Mutating a minibinder against an EAL domain-containing protein

A helix-borne tryptophan is the landmark of this site on the target, an EAL domain-containing protein from Caldanaerobius. The site also takes in a short strand and nearby loops. The binder is a 69-residue minibinder.

Target sequence: MLNTLFVNILPSTLLNKNFIRWWDNHIDLPVPIVLELSEIEPIANWSALKYIVSELHHRGVKIAIDDMGTGYSSLRHWCDLNPDFVKLDGYYINDLTKDSRKQRVIKSLLNLFENNADLIAEKIETQDELHVIKDLGVKYAQGYILGRPAPLKCIIKNLKGDCLDKQAQIL

Starting binder sequence: MREYRVITIKEFKELLRRSISGDILILSANLRFENEDDDGDVVILDAKIVYPDGEEYYVRVVIYINSDN

Structure prediction before any mutation:
């Protein structure tokens, strides 16, 4: 997870007829890759996208859905694409400690995605936010201080001085 | 900081190896296809590189799809 390259990509890029051939001919990277599917455009062909995602999974590439709960991102993306990760939009983290509805949403999503996809809580800014999302059962978090997505037990340890300190300290 | 330094895929792989050791961070990576008029499609991979002292710069890898077709 910590040495993984997260790359944003549009559905239209994945649907380019040459994408898989290009990938096979040019991509031999020394780190694991997660493709974060950007949701700023609608999906033109779901069957083709499902096929491409399956081909990427066979190549050891993982898929994330970005900004779940906003814009064009939807439960259909989860249903049809079988992502490895779902990134929860920062809206749901903002004021989380005081907002029981946001907490219920997160808990419900965790239950829905159980054993299929892992939630990544993004834009974590405070220790209280970290503790609440951990208590809810979220396994991964990302934030300005935190850098790349990482396991929550590692992140909490680093806020006490052990993990992720290099990524947080460069800012 | 918005200026992209164009590098080769080989150079990008070297940056990735340095990120494994924790010497640098690679953030904000984005991959997209773009059409060139007479040359066909090209793949653009953009990323932000962050050094331990906090210095940042942007890199771009350009790969012509038709180079292998």
């Amino acid at each position: 997870m910590l040495n993984t390259l997260f790359v944003n990509i549009l559905p239209s890029t994945l649907l380019n007829k040459n994408f898989i051939r290009w990938w096979d001919n040019h991509i031999d990277l020394p780190v694991p890759i997660v493709l974060e599917l950007s949701e700023i455009e609608p999906i033109a062909n779901w069957s083709a996208l499902k096929y491409i995602v399956s081909e990427l999974h066979h190549r050891g590439v993982k898929i994330a859905i970005d900004d779940m709960g906003t814009g064009y991102s939807s439960l259909r993306h989860w249903c049809d694409l079988n992502p490895d990760f779902v990134k929860l939009d920062g809206y749901y983290i903002n004021d989380l400690t005081k907002d029981s509805r946001k907490q219920r949403v997160i808990k419900s999503l965790l239950n829905l995605f159980e054993n299929n996809a892992d939630l990544i809580a993004e834009k974590i800014e405070t220790q209280d936010e970290l503790h609440v999302i951990k208590d809810l059962g979220v396994k991964y978090a990302q934030g300005y201080i935190l850098g790349r997505p990482a396991p929550l037990k590692c992140i909490i340890k680093n806020l006490k001085g052990d993990c992720l300190d290099k990524q947080a300290q460069i800012l | 900081m918005r200026e992209y330094r164009v590098i080769t895929i080989k150079e990008f792989k070297e940056l990735l190896r340095r990120s494994i050791s924790g010497d640098i961070l690679i953030l904000s990576a984005n991959l997209r296809f773009e059409n060139e008029d007479d040359d066909g499609d090209v793949v653009i991979l953009d990323a932000k590189i962050v050094y331990p002292d906090g210095e940042e710069y942007y890199v771009r890898v350009v790969i012509y799809i038709n180079s292998d077709n």

Every structure and every effect on binding described here comes from computation, not experiment. Each variant is built on the reference, the best design so far, and compared with it. The starting binder is the first reference.

1. What do Ile20Lys, Ser21Ala and Ser67Glu do together? The variant is predicted to bind worse and is set aside. In the binder's helix, Ile20 lies against target Val31, whereas lysine meets target Asn3 as the binder repositions. Helix position 21 has no lasting contact either way, and loop position 67 goes from grazing target His26 to grazing Arg21. Losing a hydrophobic contact may be the cost, but no mutation is tested alone.

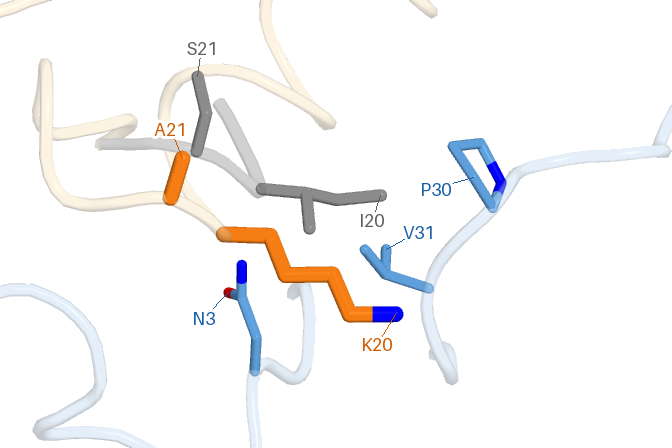
Ile20Lys and Ser21Ala near target Asn3, Pro30 and Val31, with old side chains in gray, new ones in orange and target residues in blue. These views use one predicted model apiece and draw its polar contacts as dashes; only those that persist from model to model count as bonds in the text.

2. How does Ile63Val, in the binder's third strand, fare? Predicted binding is about the same, so the reference stays. Valine is one carbon shorter but still rests against target Trp22 and His26, which suggests that the extra carbon adds little.

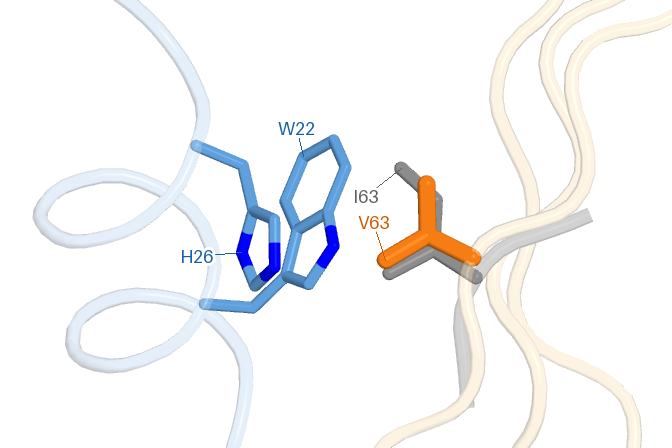
Ile63Val beside target Trp22 and His26.

3. What about Ile63Thr? This variant is predicted to bind better and becomes the reference. Threonine keeps the contact with target His26 and replaces plain packing against Trp22 with a hydrogen bond. The binder also resettles, bringing its Phe12, Leu25 and Leu31 against target Leu29, Leu152 and Phe19, respectively. Threonine is close to valine in shape, so its hydroxyl, a suitable partner for the indole NH of tryptophan, is the likely difference.

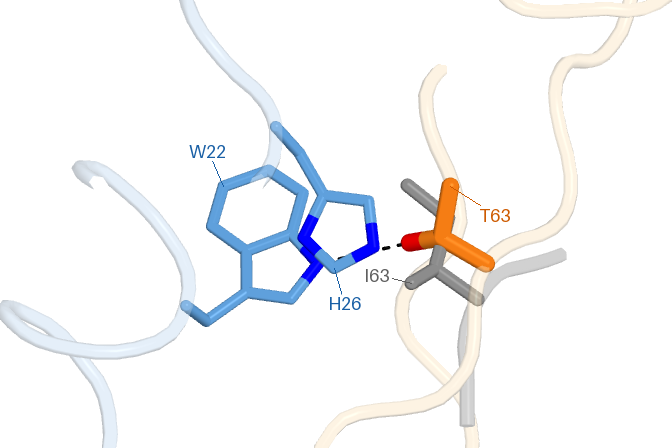
Ile63Thr beside target Trp22 and His26.

4. Does Ile20Leu in the helix alter the outcome? The prediction hardly moves, and isoleucine stays. Both isomers touch target Asn3 and Val31, so either hydrophobic shape seems to serve. The binder moves, and its Phe12 and Leu31 lose their contacts with target Leu29 and Phe19, at no evident net cost.

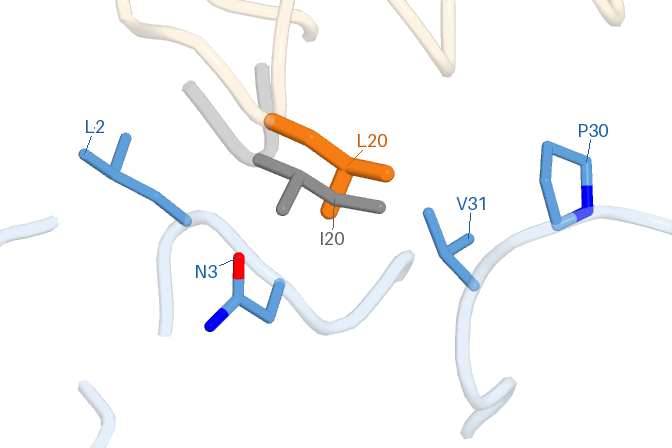
Ile20Leu among target Leu2, Asn3, Pro30 and Val31.

5. What follows from Phe33Trp in the first strand? The variant is predicted to bind about as well as the reference and is not kept. The larger ring retains phenylalanine's contacts with target Thr13, Asn16 and Phe19 and also reaches Asn18. Meanwhile binder Leu31 parts from target Ile9 and Phe19, and binder Leu25 from target Leu152, perhaps cancelling any gain.

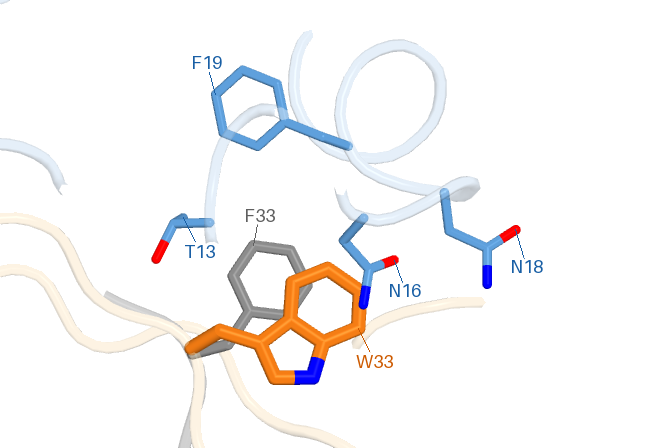
Phe33Trp with target Thr13, Asn16, Asn18 and Phe19.

6. How do Asn30Tyr, Val43Ser and Tyr64Val, one in each strand, perform? Together they leave predicted binding about level, and none is retained. Tyr30 leans on target Asn8, which asparagine only brushed. Ser43 keeps valine's contact with target Trp22 and adds a hydrogen bond to it, while position 64 remains marginal. The binder shifts toward target Pro149 and Ala150 but gives up contacts with Pro30, Leu152 and Phe19. An added hydrogen bond evidently does not guarantee a net gain.

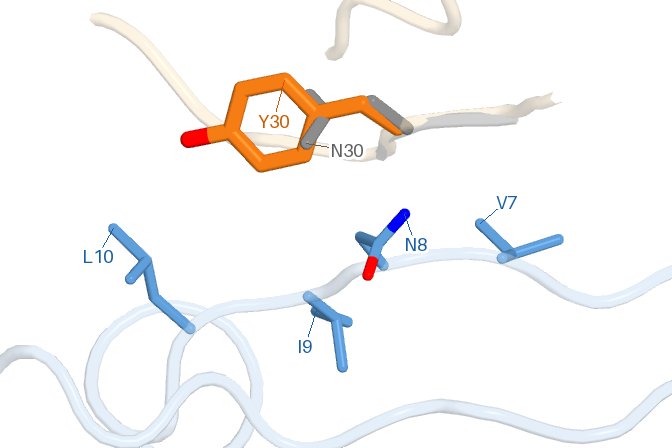
Asn30Tyr beside target Val7, Asn8, Ile9 and Leu10.

7. What happens with Ser19Ala in the helix? The binder is predicted to bind better, and this variant is the new reference. Serine only skims target Asn3. Alanine nestles against target Leu2, and their backbones form a hydrogen bond. The accompanying movement costs binder Leu16, Arg17 and Ile20 their respective contacts with target Val31, Pro30 and Asn3. A small nonpolar side chain probably lets the start of the target chain draw close, outweighing those losses.

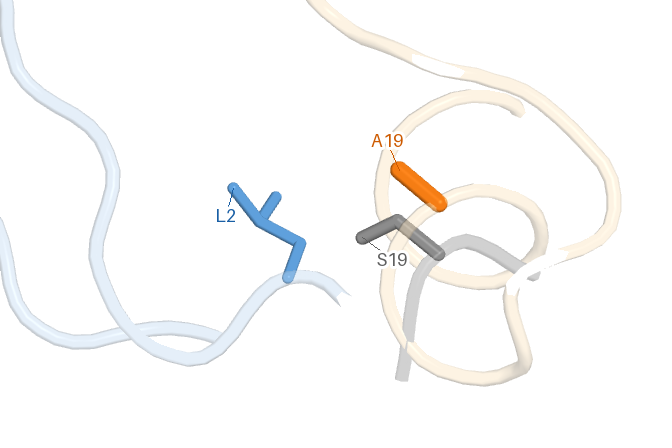
Ser19Ala next to target Leu2.

8. And Ala19Asn at the same position? It is predicted to bind worse, so alanine stays. Both the packing and the backbone hydrogen bond with target Leu2 disappear, and asparagine finds no stable partner. The helix regains contacts with target Val31 and Asn3, while its Ile20 leaves target Pro30. As with serine, a polar group seems poorly suited to lying against Leu2.

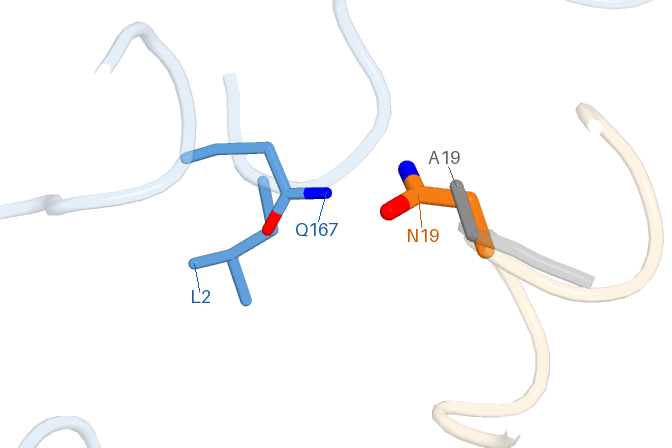
Ala19Asn with target Leu2 and Gln167.

9. What is the effect of Ile26Ala in the first strand? The variant is predicted to bind far worse and is dropped. Isoleucine presses against target Leu5, whereas alanine keeps no regular contact. The binder settles differently, and new contacts from its Arg17 to target Pro30 and its Asn30 to target Asn8 do not compensate. Hydrophobic bulk here probably covers Leu5 and may also support the binder's own fold.

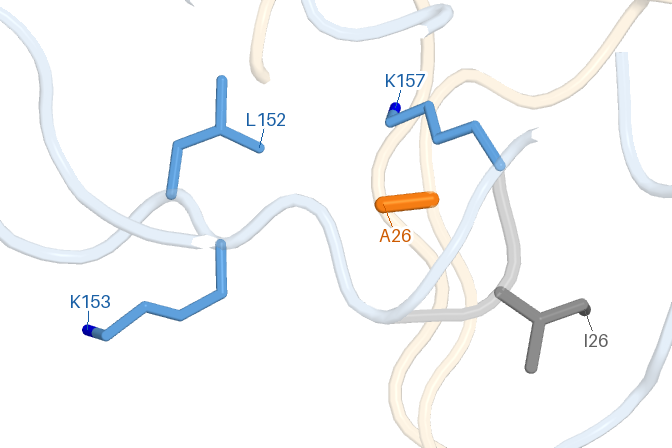
Ile26Ala with target Leu152, Lys153 and Lys157, the old binder laid onto the new pose.

10. How does Leu16Gln in the helix compare? This variant is predicted to bind much worse, and leucine stays. Leucine spans target Leu5, Leu29 and Pro30, while glutamine holds only Leu5. In the altered placement, binder Ala19 loses its grip on target Leu2, although binder Asn66 gains a hydrogen bond to target Arg21. Withdrawal from the target's Leu29–Pro30 loop plausibly contributes to the decline.

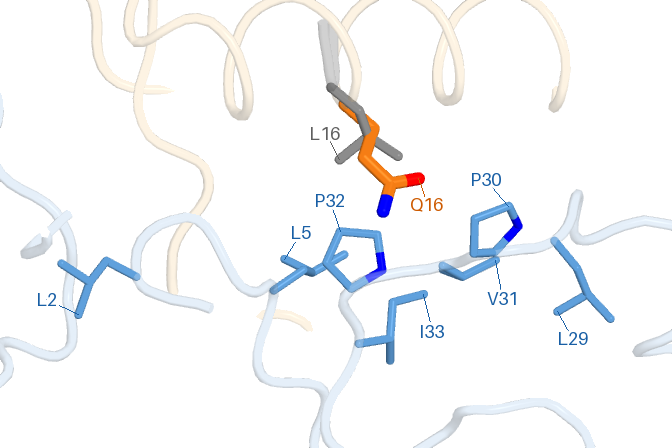
Leu16Gln among target Leu2, Leu5, Leu29, Pro30 and Val31.

11. What does Leu16Asn do? Predicted binding is essentially unchanged, and the reference stands. Asparagine leaves target Leu5 and Leu29 but keeps Pro30 and adds Val31, and binder Arg17 returns to target Pro30. The link to target Leu2 is lost here too, so neither that loss nor polarity alone explains the glutamine result. The shorter amide may do better because it stays against the loop.

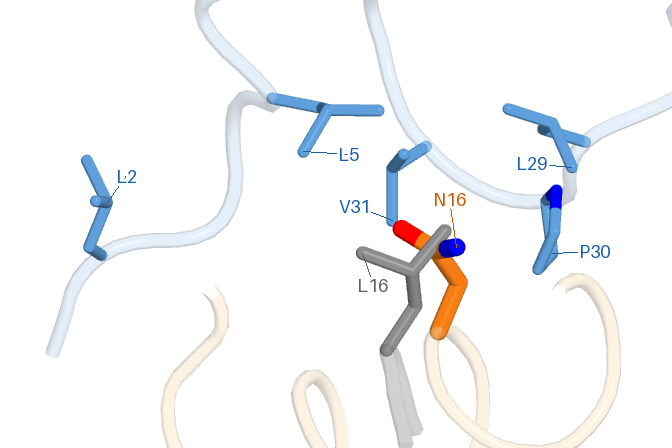
Leu16Asn among target Leu2, Leu5, Leu29, Pro30 and Val31.

12. What comes of combining Leu16Val and Arg17Glu in the helix with Val43Ala in the second strand? The combination is predicted to bind better, and all three mutations enter the reference. Like asparagine, Val16 trades target Leu5 and Leu29 for Val31 while keeping Pro30, but this time binder Ala19 stays on target Leu2. Position 17 only brushes target Pro30 with either charge, and Ala43 still meets target Trp22. Binder Asp41 loses its hydrogen bond to target Asn16. A compact hydrophobic residue may suit the loop, though the credit cannot be divided among these mutations.

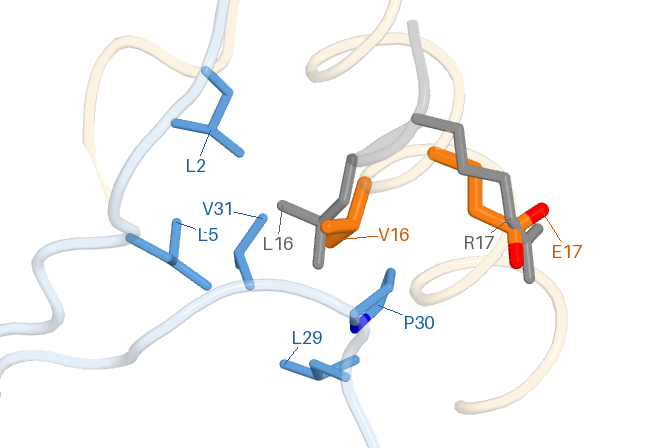
Leu16Val and Arg17Glu near target Leu2, Leu5, Leu29, Pro30 and Val31.

13. Does Ser67Gly, in the binder's tail, matter? The variant is predicted to bind much as before and is not adopted. Neither residue has a persistent contact with the target, so removing the side chain presumably leaves the interface undisturbed.

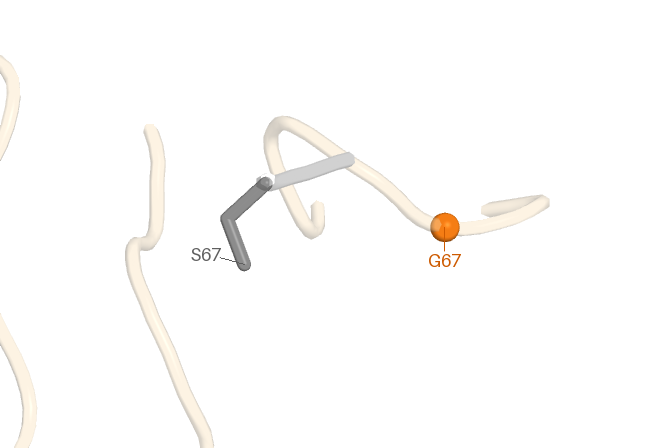
Ser67Gly, with the old binder laid onto the new pose and no target residue near enough to draw.

14. How do Ala19Val, Ile20Phe and Asp68Asn fare as a set? The variant is predicted to bind worse, and the reference is kept. In the helix, Val19 loses alanine's packing and backbone bond with target Leu2 and merely grazes Asn3. Phe20 keeps target Val31 but exchanges Pro30 for Asn3, while tail position 68 stays out of contact. Binder Glu17 closes on target Pro30, but binder Lys13 loses its hydrogen bond to the backbone of target Asp28. Extra bulk in the helix may be responsible, although no single mutation can be blamed.

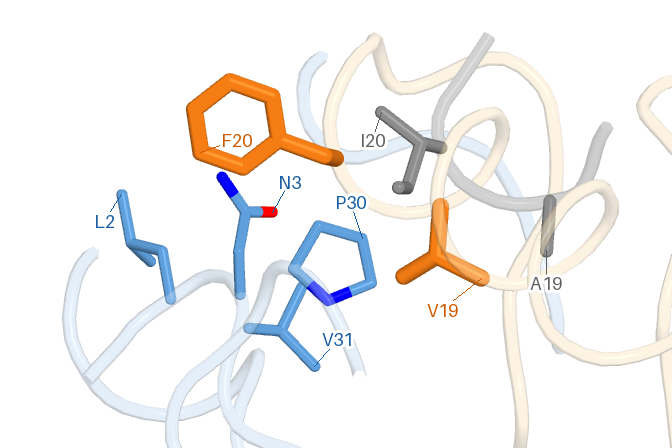
Ile20Phe and Ala19Val near target Leu2, Asn3, Pro30 and Val31.

15. What does Ser21Lys in the helix bring? There is no real change in predicted binding, so serine remains. Neither side chain engages the target steadily, and the added positive charge appears to have no partner there.

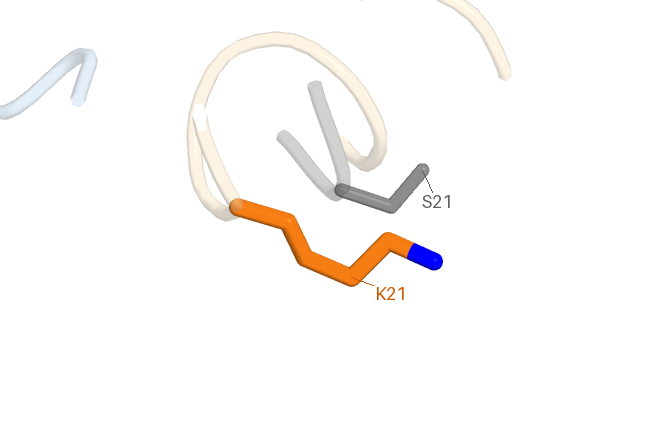
Ser21Lys, with no target residue close enough to be drawn.

16. What is the result of Ile65Leu in the third strand? The variant and the reference are predicted to bind about equally, and isoleucine is retained. Isoleucine touches target Asn18, whereas leucine touches Trp22 instead. Exchanging one neighbor on the target's helix for another seems to be an even trade.

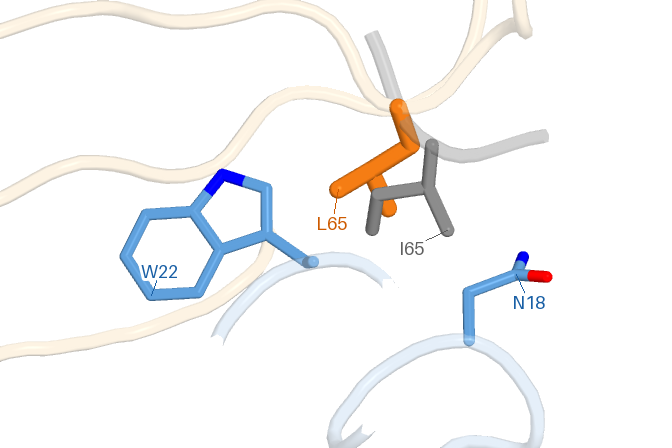
Ile65Leu beside target Asn18 and Trp22.

17. And what of Ile65Val? Predicted binding is again about the same, leaving the reference in place. Valine preserves the contact with target Asn18, and binder Asp41 recovers its hydrogen bond to target Asn16 without evident benefit. Position 65 appears to accept any of these branched hydrophobic residues.

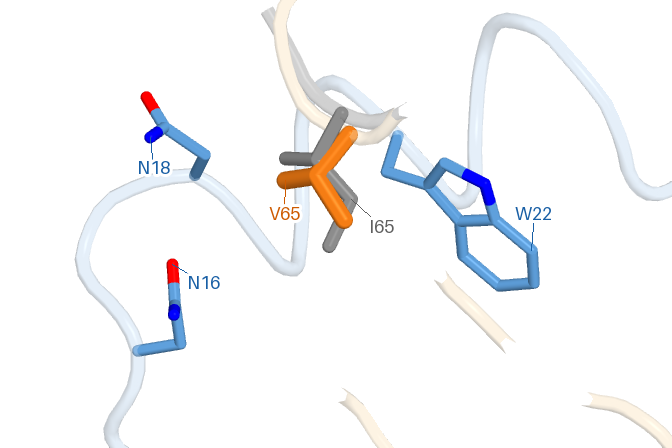
Ile65Val near target Asn16, Asn18 and Trp22, the old binder laid onto the new pose.

The best design overall is variant 12, carrying Leu16Val, Arg17Glu, Ser19Ala, Val43Ala and Ile63Thr. It is predicted to bind far better than the starting binder, and its interface is modelled with confidence.

Final binder sequence: MREYRVITIKEFKELVERAISGDILILSANLRFENEDDDGDVAILDAKIVYPDGEEYYVRVVTYINSDN

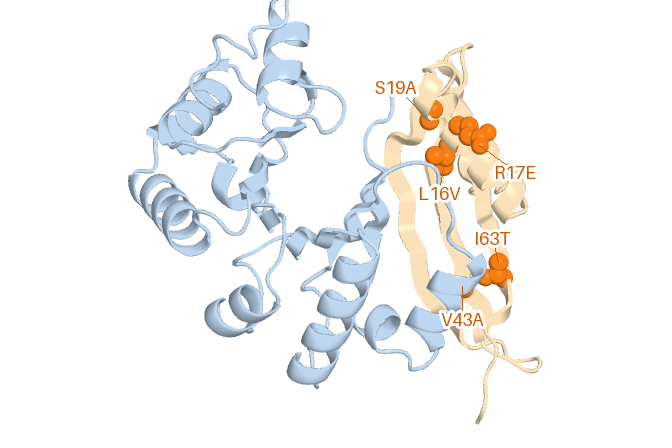
The whole final complex, with the target in pale blue, the binder in pale orange and side chains that differ from the start as orange spheres.

What does this target want from a binder? The predictions favor a first strand that pairs with the backbone of target Asn8 through binder Ala29 and Leu31, with a substantial hydrophobic residue at 26 against target Leu5 and an aromatic one at 33 against target Thr13, Asn16 and Phe19. Binder Leu31, Phe33 and Ala43 surround target Trp22, and threonine is favored at 63, where it hydrogen bonds to that tryptophan.

In the binder's helix, the predictions favor alanine at 19 beside target Leu2, and aliphatic residues at 16 and 20 against target Pro30 and Val31, though asparagine is tolerated at 16. Binder Phe12 covers target Leu5 and Leu29, and binder Lys13 forms a salt bridge with target Asp28, but neither position is varied here. Binder positions 21, 65 and 67 accept the single mutations tried.

The predictions argue against alanine at binder position 26, glutamine at 16 and polar side chains at 19. Valine at 19 and lysine or phenylalanine at 20 also deserve caution, though the evidence against them comes only from combined mutations.